Side-chain choices for an antibody Fv against a Burkholderiales ATPase

Target sequence: MADSQIDVPPSFVALYLPPGRLKPTLPREALIARHEFCEDLANLLVETARETIFRLGIAEIDVLERCERGLHLGDPPPVSREEGRWVVRRLAELMGWEDPGPLPVGGRTDEAAAGDLPRTPG

Starting Fv: VH: QVQLVQSGAEVKKPGSSVKVSCKASGYTSSESFTHWVRQAPGQGLEWMGIIDINSGSTYYNQRFKGRVTITADESTSTAYMELSSLRSEDTAVYYCARHTVDDPDKEYWGQGTLVTVSS VL: DIVMTQTPLSLSVTPGQPASISCRSSQSLVDLDGEILLHWYLQKPGQSPQLLIYKASNRQSGVPDRFSGSGSGTDFTLKISRVEAEDVGVYYCMQKKQVHPTFGQGTKLEIK

Predicted starting complex, target first:
């Protein structure tokens, strides 16, 4: 049993660390909880991503974009935009796919994507 | 200009295995997928599985659990389907069908391979 | 598995007359984005199957405009406005709502 194994990855900490600050905007326990939630969400999406690529026969990046849009369809959405991008970057890592990269600067993305999003089966 | 060519017809005994090849020519090097579908004489179409040619990842019809193995050789753009523990009910024409991620709604089909299983 | 049921299983048509083939699924083929994951194939005598209509209503390149597809949910129709001799063969509907696609039983179209 190792006491130091509850470390939040620097990539996740950065989501809550404003430029020029040394302390995240969340308490350590809350930060751990959010990271665990996002990590679990990425792992939950592994099978969805695998099924989607075979079902639709589309590029890996297009599957990741569909998964990301799906994360924001809830009311309220379960994750922020920054957390959602972190989730799909982690998903890409779990799948062995190319990293989709950070959110675009400026924040406005054109969501005129293809209309077929893989979700839980009906 | 895209063409899928399958290996020739085979006659097999029950209990043996068969391996059918499906070679694509005229394709670009973009990521692509090959399906395997079979058709027993006078019957409909039965989907067997799919492979991502570039990654080698597969997804199988569970009705063939443990008997079907689909593989690919990316360097020759060739997919293979192996069916083991053959039975007379496996007598069918075996087809491959392929598309690329660039145009997933454009499918190309092989000519079919007759596999006859008889004692 | 999603069960696909075609009617009729056999159809004999006088040239120049219309034909209509029905396909029903055991569950909805509409995904969350509103795409209809139902496809039609034609297998002409002695040939491999060929994709005819994708996503219920879109004709594949090279398919004559006398072929049309319609429907949503669980009920789908393929229509041929004026049957020609080259249309002879077996028509299959197929779902891709699930990773494991399934086909209908086929409808054999013959010329009277």

The target was a Burkholderiales ATPase with chaperone activity, or possibly one domain of it. The site comprised helical residues E47, R50, E51, I53, F54, R55, L56, E60 and R66, plus the loop G57, I58 and A59. HC and LC mark the binder's heavy and light chains, each numbered sequentially. All structures and binding effects described here were computed, and none was observed experimentally.

In the starting model, HC F33 lay against target I53, F54 and G57, with HC I50 and Y59 also on target F54. HC H99 covered target G57, and HC V101 met target I58 and A59. LC V99 rested on target E51, and LC D33 formed a salt bridge with target R66. HC E31 sat near the similarly charged target E60.

HC V101Y scored below the starting design. The valine had fitted against target I58 and A59, whereas the tyrosine variant could not be placed reliably. A large ring may be too much for that spot beside the loop.

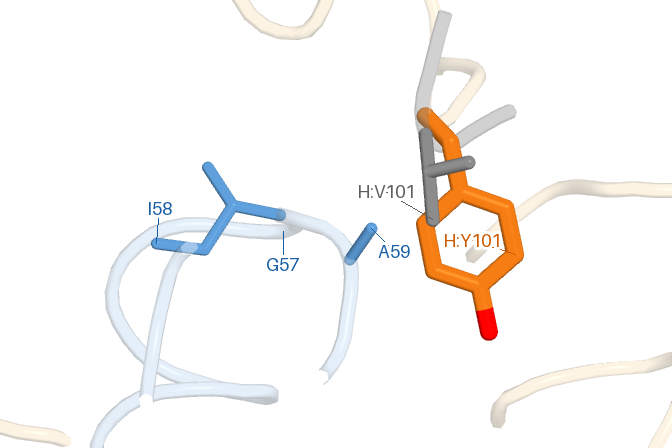
HC V101Y by target G57, I58 and A59, with the old side chain gray, the new one orange and target residues blue. These views use one predicted model apiece and draw its polar contacts as dashes; the text follows the consensus of the predictions, so the two can differ.

With HC S55I, computed binding went down. The serine had no consistent contact with the target and the variant's pose was uncertain, so the contacts did not explain the loss.

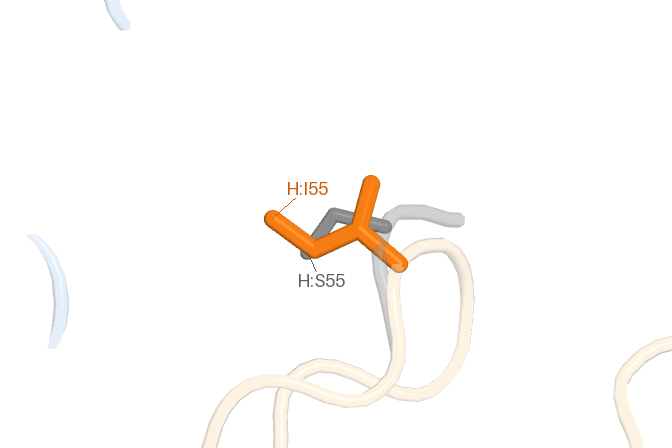
HC S55I, with no target residue near enough to draw.

LC V99R was predicted to destabilize the complex. Valine had leaned on target E51, and arginine gave no dependable binding geometry. A nearby glutamate does not guarantee a salt bridge, since a long side chain also needs room to reach it.

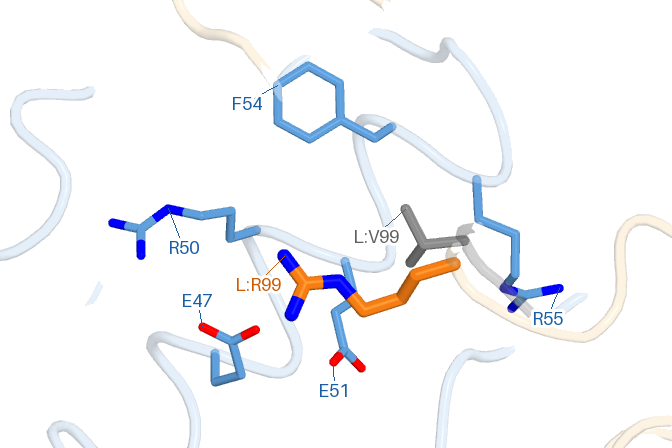
LC V99R laid onto the earlier pose, with target E47, R50, E51, F54 and R55.

HC D52Y came out ahead in the prediction and became the running best. Aspartate had only grazed target F54, while tyrosine lightly touched target I53, F54 and E60. HC E31 also no longer sat close to target E60. An uncharged ring plausibly suits this mix of hydrophobic and acidic residues better than a carboxylate does.

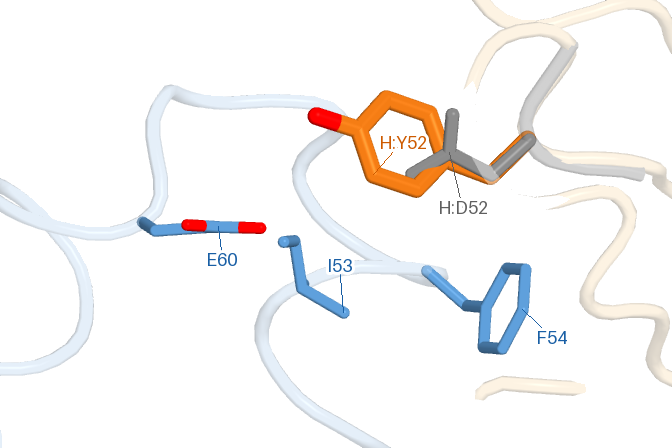
HC D52Y with target I53, F54 and E60.

Added to that design, HC S57V/P104N scored below it. Valine lay on target F54 as serine had, and asparagine turned proline's faint touch into hydrogen bonds to the backbone of target L56 and G57. HC Y52 settled onto target I53 and F54, but HC H99 lost target G57 and HC E31 again approached target E60. Those costs may have outweighed the new bonds, though neither substitution could be blamed alone.

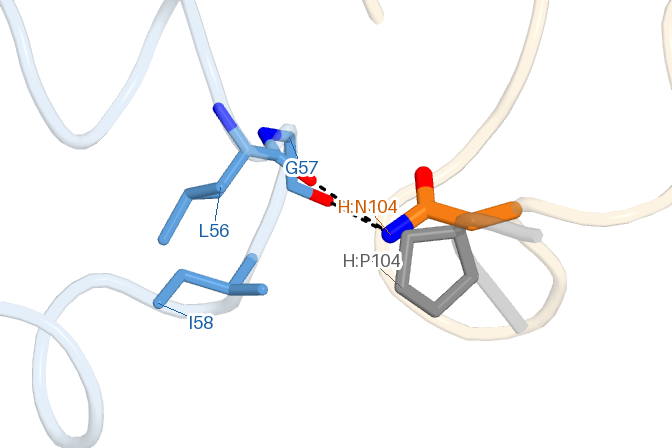
HC P104N with target L56, G57 and I58.

Computed binding fell sharply with LC V99Y. The valine's contact with target E51 gave way to a complex that could not be modelled with confidence. As arginine had also lost here, the position probably favors a compact side chain.

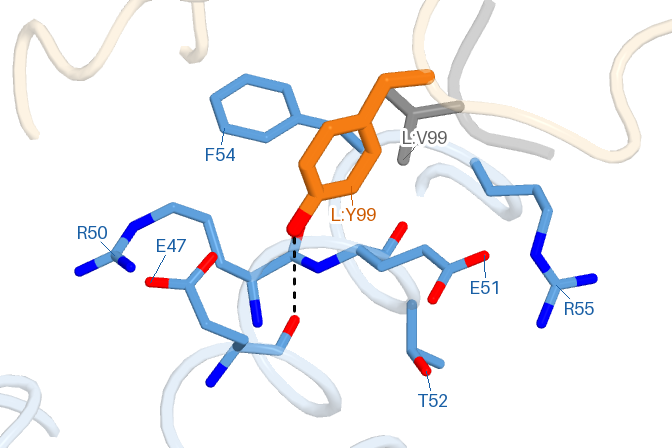
LC V99Y among target E47, R50, E51, F54 and R55.

HC F33Y/S57R scored about level with the running best and was not kept. Tyrosine retained the ring's contacts with target F54 and G57, and traded packing on target I53 for hydrogen bonds to the backbone of I53 and I58. Arginine gave up serine's contact with target F54 and bonded to the backbone of target M95, while the backbone hydrogen bond between HC T58 and target R50 disappeared. Gains and losses may have cancelled.

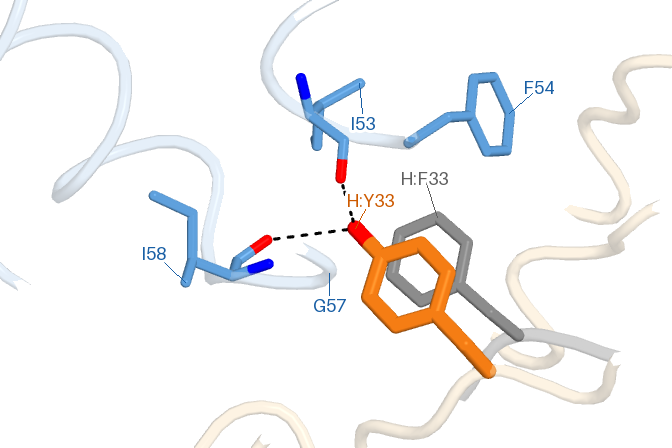
HC F33Y with target I53, F54, G57 and I58.

HC F33H came out far behind in the prediction. Phenylalanine had covered target I53, F54 and G57, and with histidine no trustworthy pose emerged. The smaller, more polar ring is probably a poor match for that hydrophobic surface.

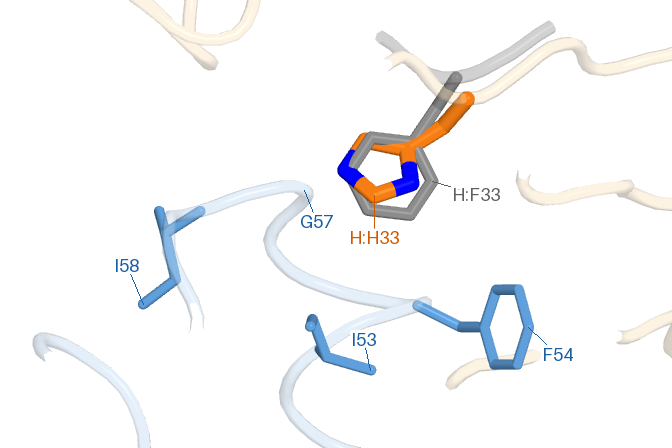
HC F33H laid onto the earlier pose, with target I53, F54, G57 and I58.

HC P104R lowered computed binding. Proline had merely brushed target L56, G57 and I58, and the variant's placement was unresolved. Proline might help by shaping CDR-H3, which would also fit the loss in the design containing HC P104N.

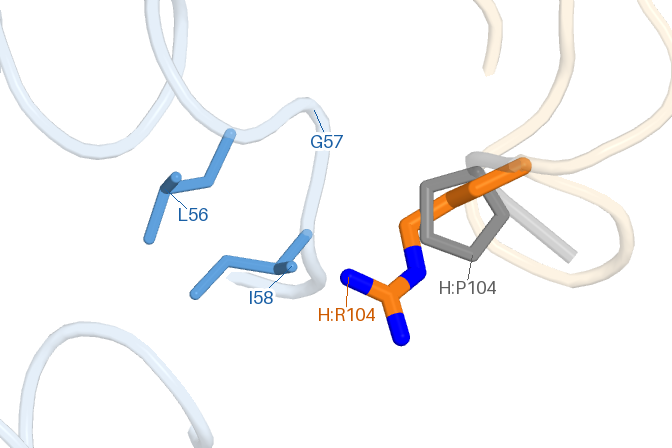
HC P104R beside target L56, G57 and I58.

HC S57F was predicted to destabilize the complex severely. Serine had sat against target F54, but phenylalanine left the docking uncertain. The rigid ring may have crowded a space from which the flexible arginine of the earlier pair could reach away.

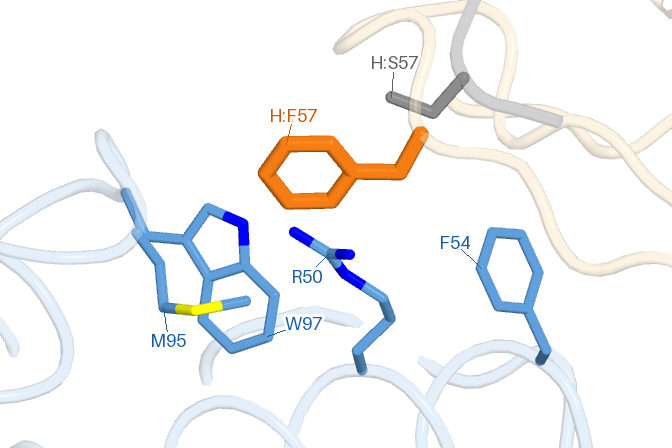
HC S57F with target R50, F54, M95 and W97.

HC F33P scored far below the running best. It removed the ring lying on target I53, F54 and G57, and no convincing arrangement remained. Together with the histidine result, this suggested a need for a large, mostly nonpolar ring, although proline could also have distorted the backbone.

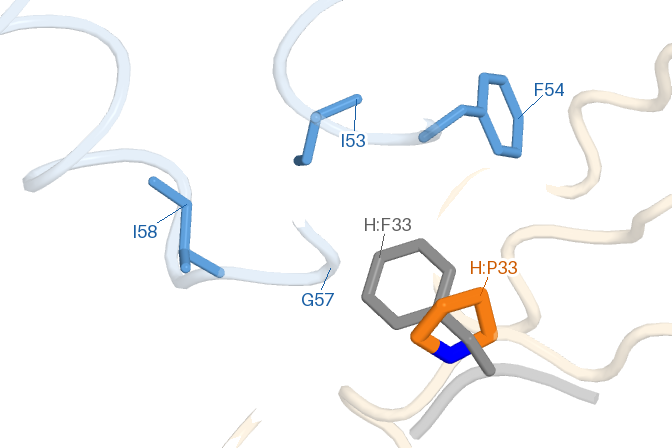
HC F33P laid onto the earlier pose, with target I53, F54, G57 and I58.

LC L37R sent computed binding up sharply and joined HC D52Y in the running best. Leucine had rested on target L56, whereas arginine sat near target R55 and R66, where repulsion would be expected. The local contacts did not explain the gain. Elsewhere, HC Y52 now pressed against target I53 and E60, so the interface as a whole may have seated better.

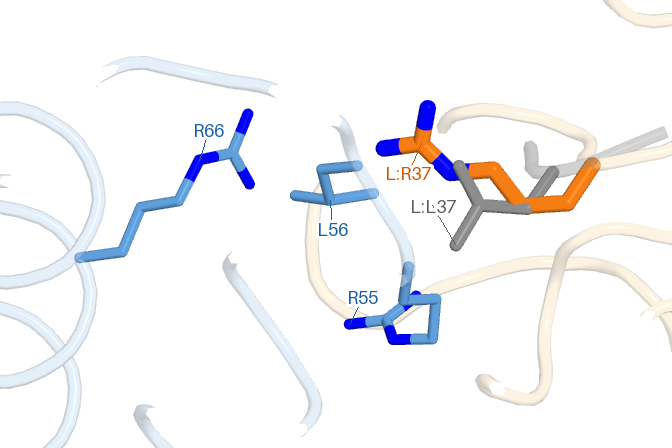
LC L37R with target R55, L56 and R66.

LC R37I came out far behind that new running best in the prediction. Isoleucine removed the like-charge pairing with target R55 and R66 but made no lasting contact of its own. Both aliphatic residues had now trailed arginine, hinting that its reach or polar tip mattered.

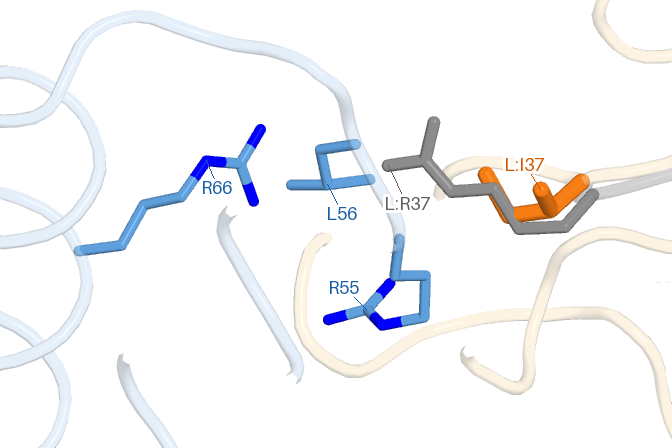
LC R37I with target R55, L56 and R66.

The pair HC E31R/LC K96Y was predicted to stabilize the complex, and both substitutions were carried forward. HC position 31 only skimmed target A59 before and after. On the LC, lysine's slight touch on target R55 became tyrosine packing against target L56. HC Y52 also gained a hydrogen bond to target E60. Covering a leucine while removing like charges near target R55 and E60 makes chemical sense, but neither substitution was tested alone.

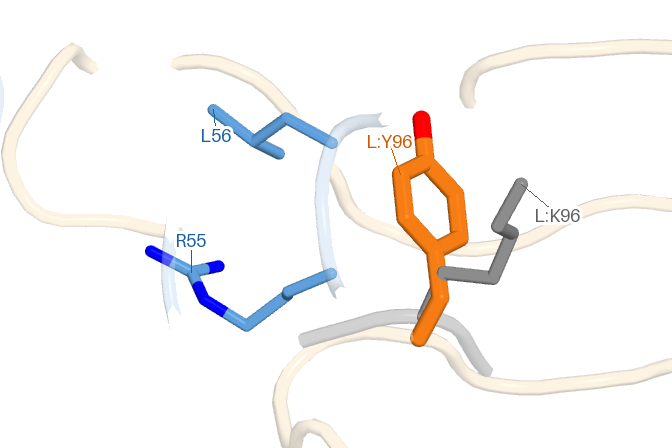
LC K96Y with target R55 and L56, the old binder laid onto the new pose.

LC L32S left computed binding essentially unchanged and was not adopted. Neither leucine nor serine engaged the target consistently.

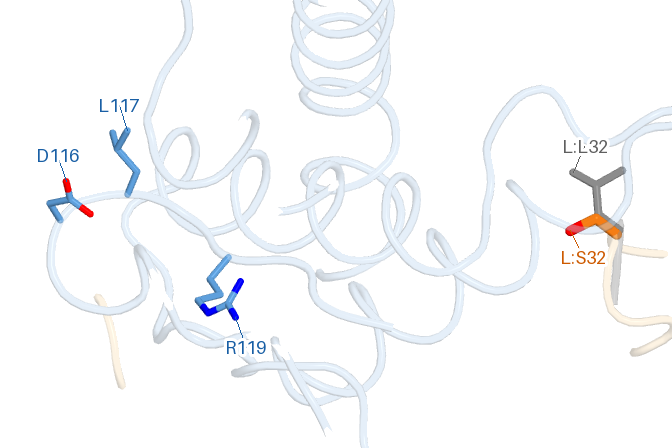
LC L32S with target D116, L117 and R119.

LC L32Q also scored about even, so leucine stayed. Glutamine found no stable partner either, suggesting that this position contributed little to the interface.

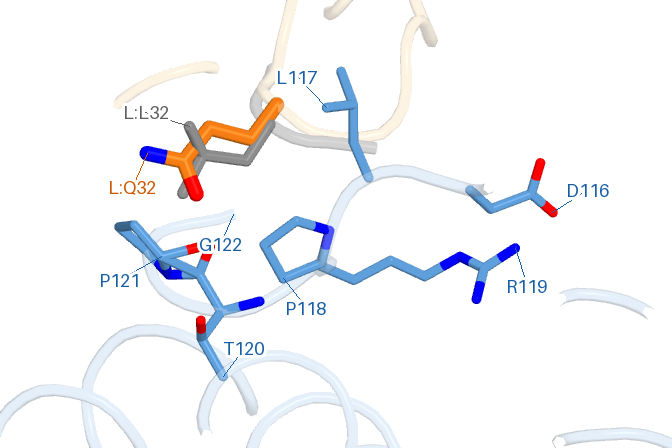
LC L32Q with target residues D116 through G122.

With HC H99V, computed binding dropped steeply. Histidine had lain over target G57, while valine held no regular contact. The pose shifted, bringing HC Y52 and S57 onto target F54, which did not make up the loss. Glycine leaves its backbone exposed, and a flat ring can probably cover it where a short, branched side chain cannot.

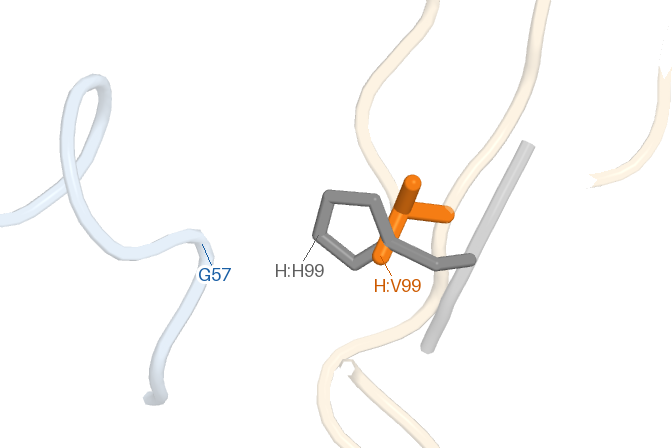
HC H99V with target G57.

The best design overall carried HC E31R/D52Y and LC L37R/K96Y. It scored far above the start, with a confidently predicted interface.

Its sequence: VH: QVQLVQSGAEVKKPGSSVKVSCKASGYTSSRSFTHWVRQAPGQGLEWMGIIYINSGSTYYNQRFKGRVTITADESTSTAYMELSSLRSEDTAVYYCARHTVDDPDKEYWGQGTLVTVSS VL: DIVMTQTPLSLSVTPGQPASISCRSSQSLVDLDGEIRLHWYLQKPGQSPQLLIYKASNRQSGVPDRFSGSGSGTDFTLKISRVEAEDVGVYYCMQYKQVHPTFGQGTKLEIK

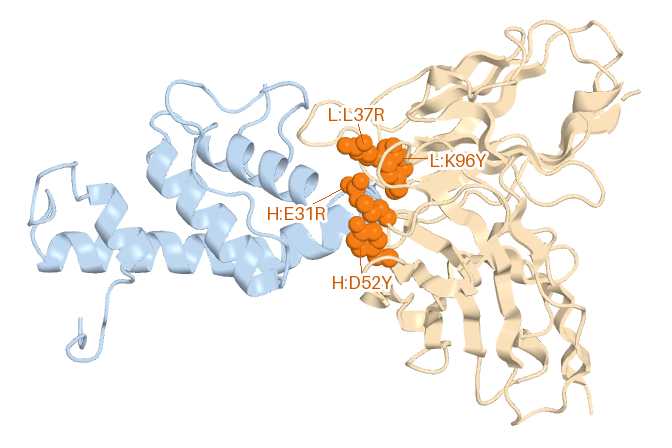
The whole final complex, with the target pale blue, the binder pale orange and side chains differing from the start as orange spheres.

For this target, the predictions favored aromatic and nonpolar cover over the stretch from I53 to A59. That meant phenylalanine at HC 33 over target I53, F54 and G57, with HC I50 and Y59 around target F54, histidine at HC 99 on target G57, and a compact valine at HC 101 against target I58 and A59. Tyrosine was preferred to aspartate at HC 52, where it ended up on target I53 and hydrogen-bonded to target E60.

On the LC, they favored a small valine at 99 against target E51, and arginine at 37 despite its positive neighbors. LC R37 and Y96 both met target L56 in the final model, though the tyrosine was only assessed together with HC E31R. LC D31 and D33 supplied salt bridges to target R55 and R66, respectively, and backbone hydrogen bonds linked HC T58 to target R50 and LC K97 to target R55.

The predictions disfavored large rings at HC 57, HC 101 and LC 99, arginine at LC 99 or HC 104, and isoleucine at HC 55 or LC 37. They also strongly disfavored histidine or proline at HC 33 and valine at HC 99. Extra hydrogen bonds brought no computed gain in the designs that gave up existing contacts along the way.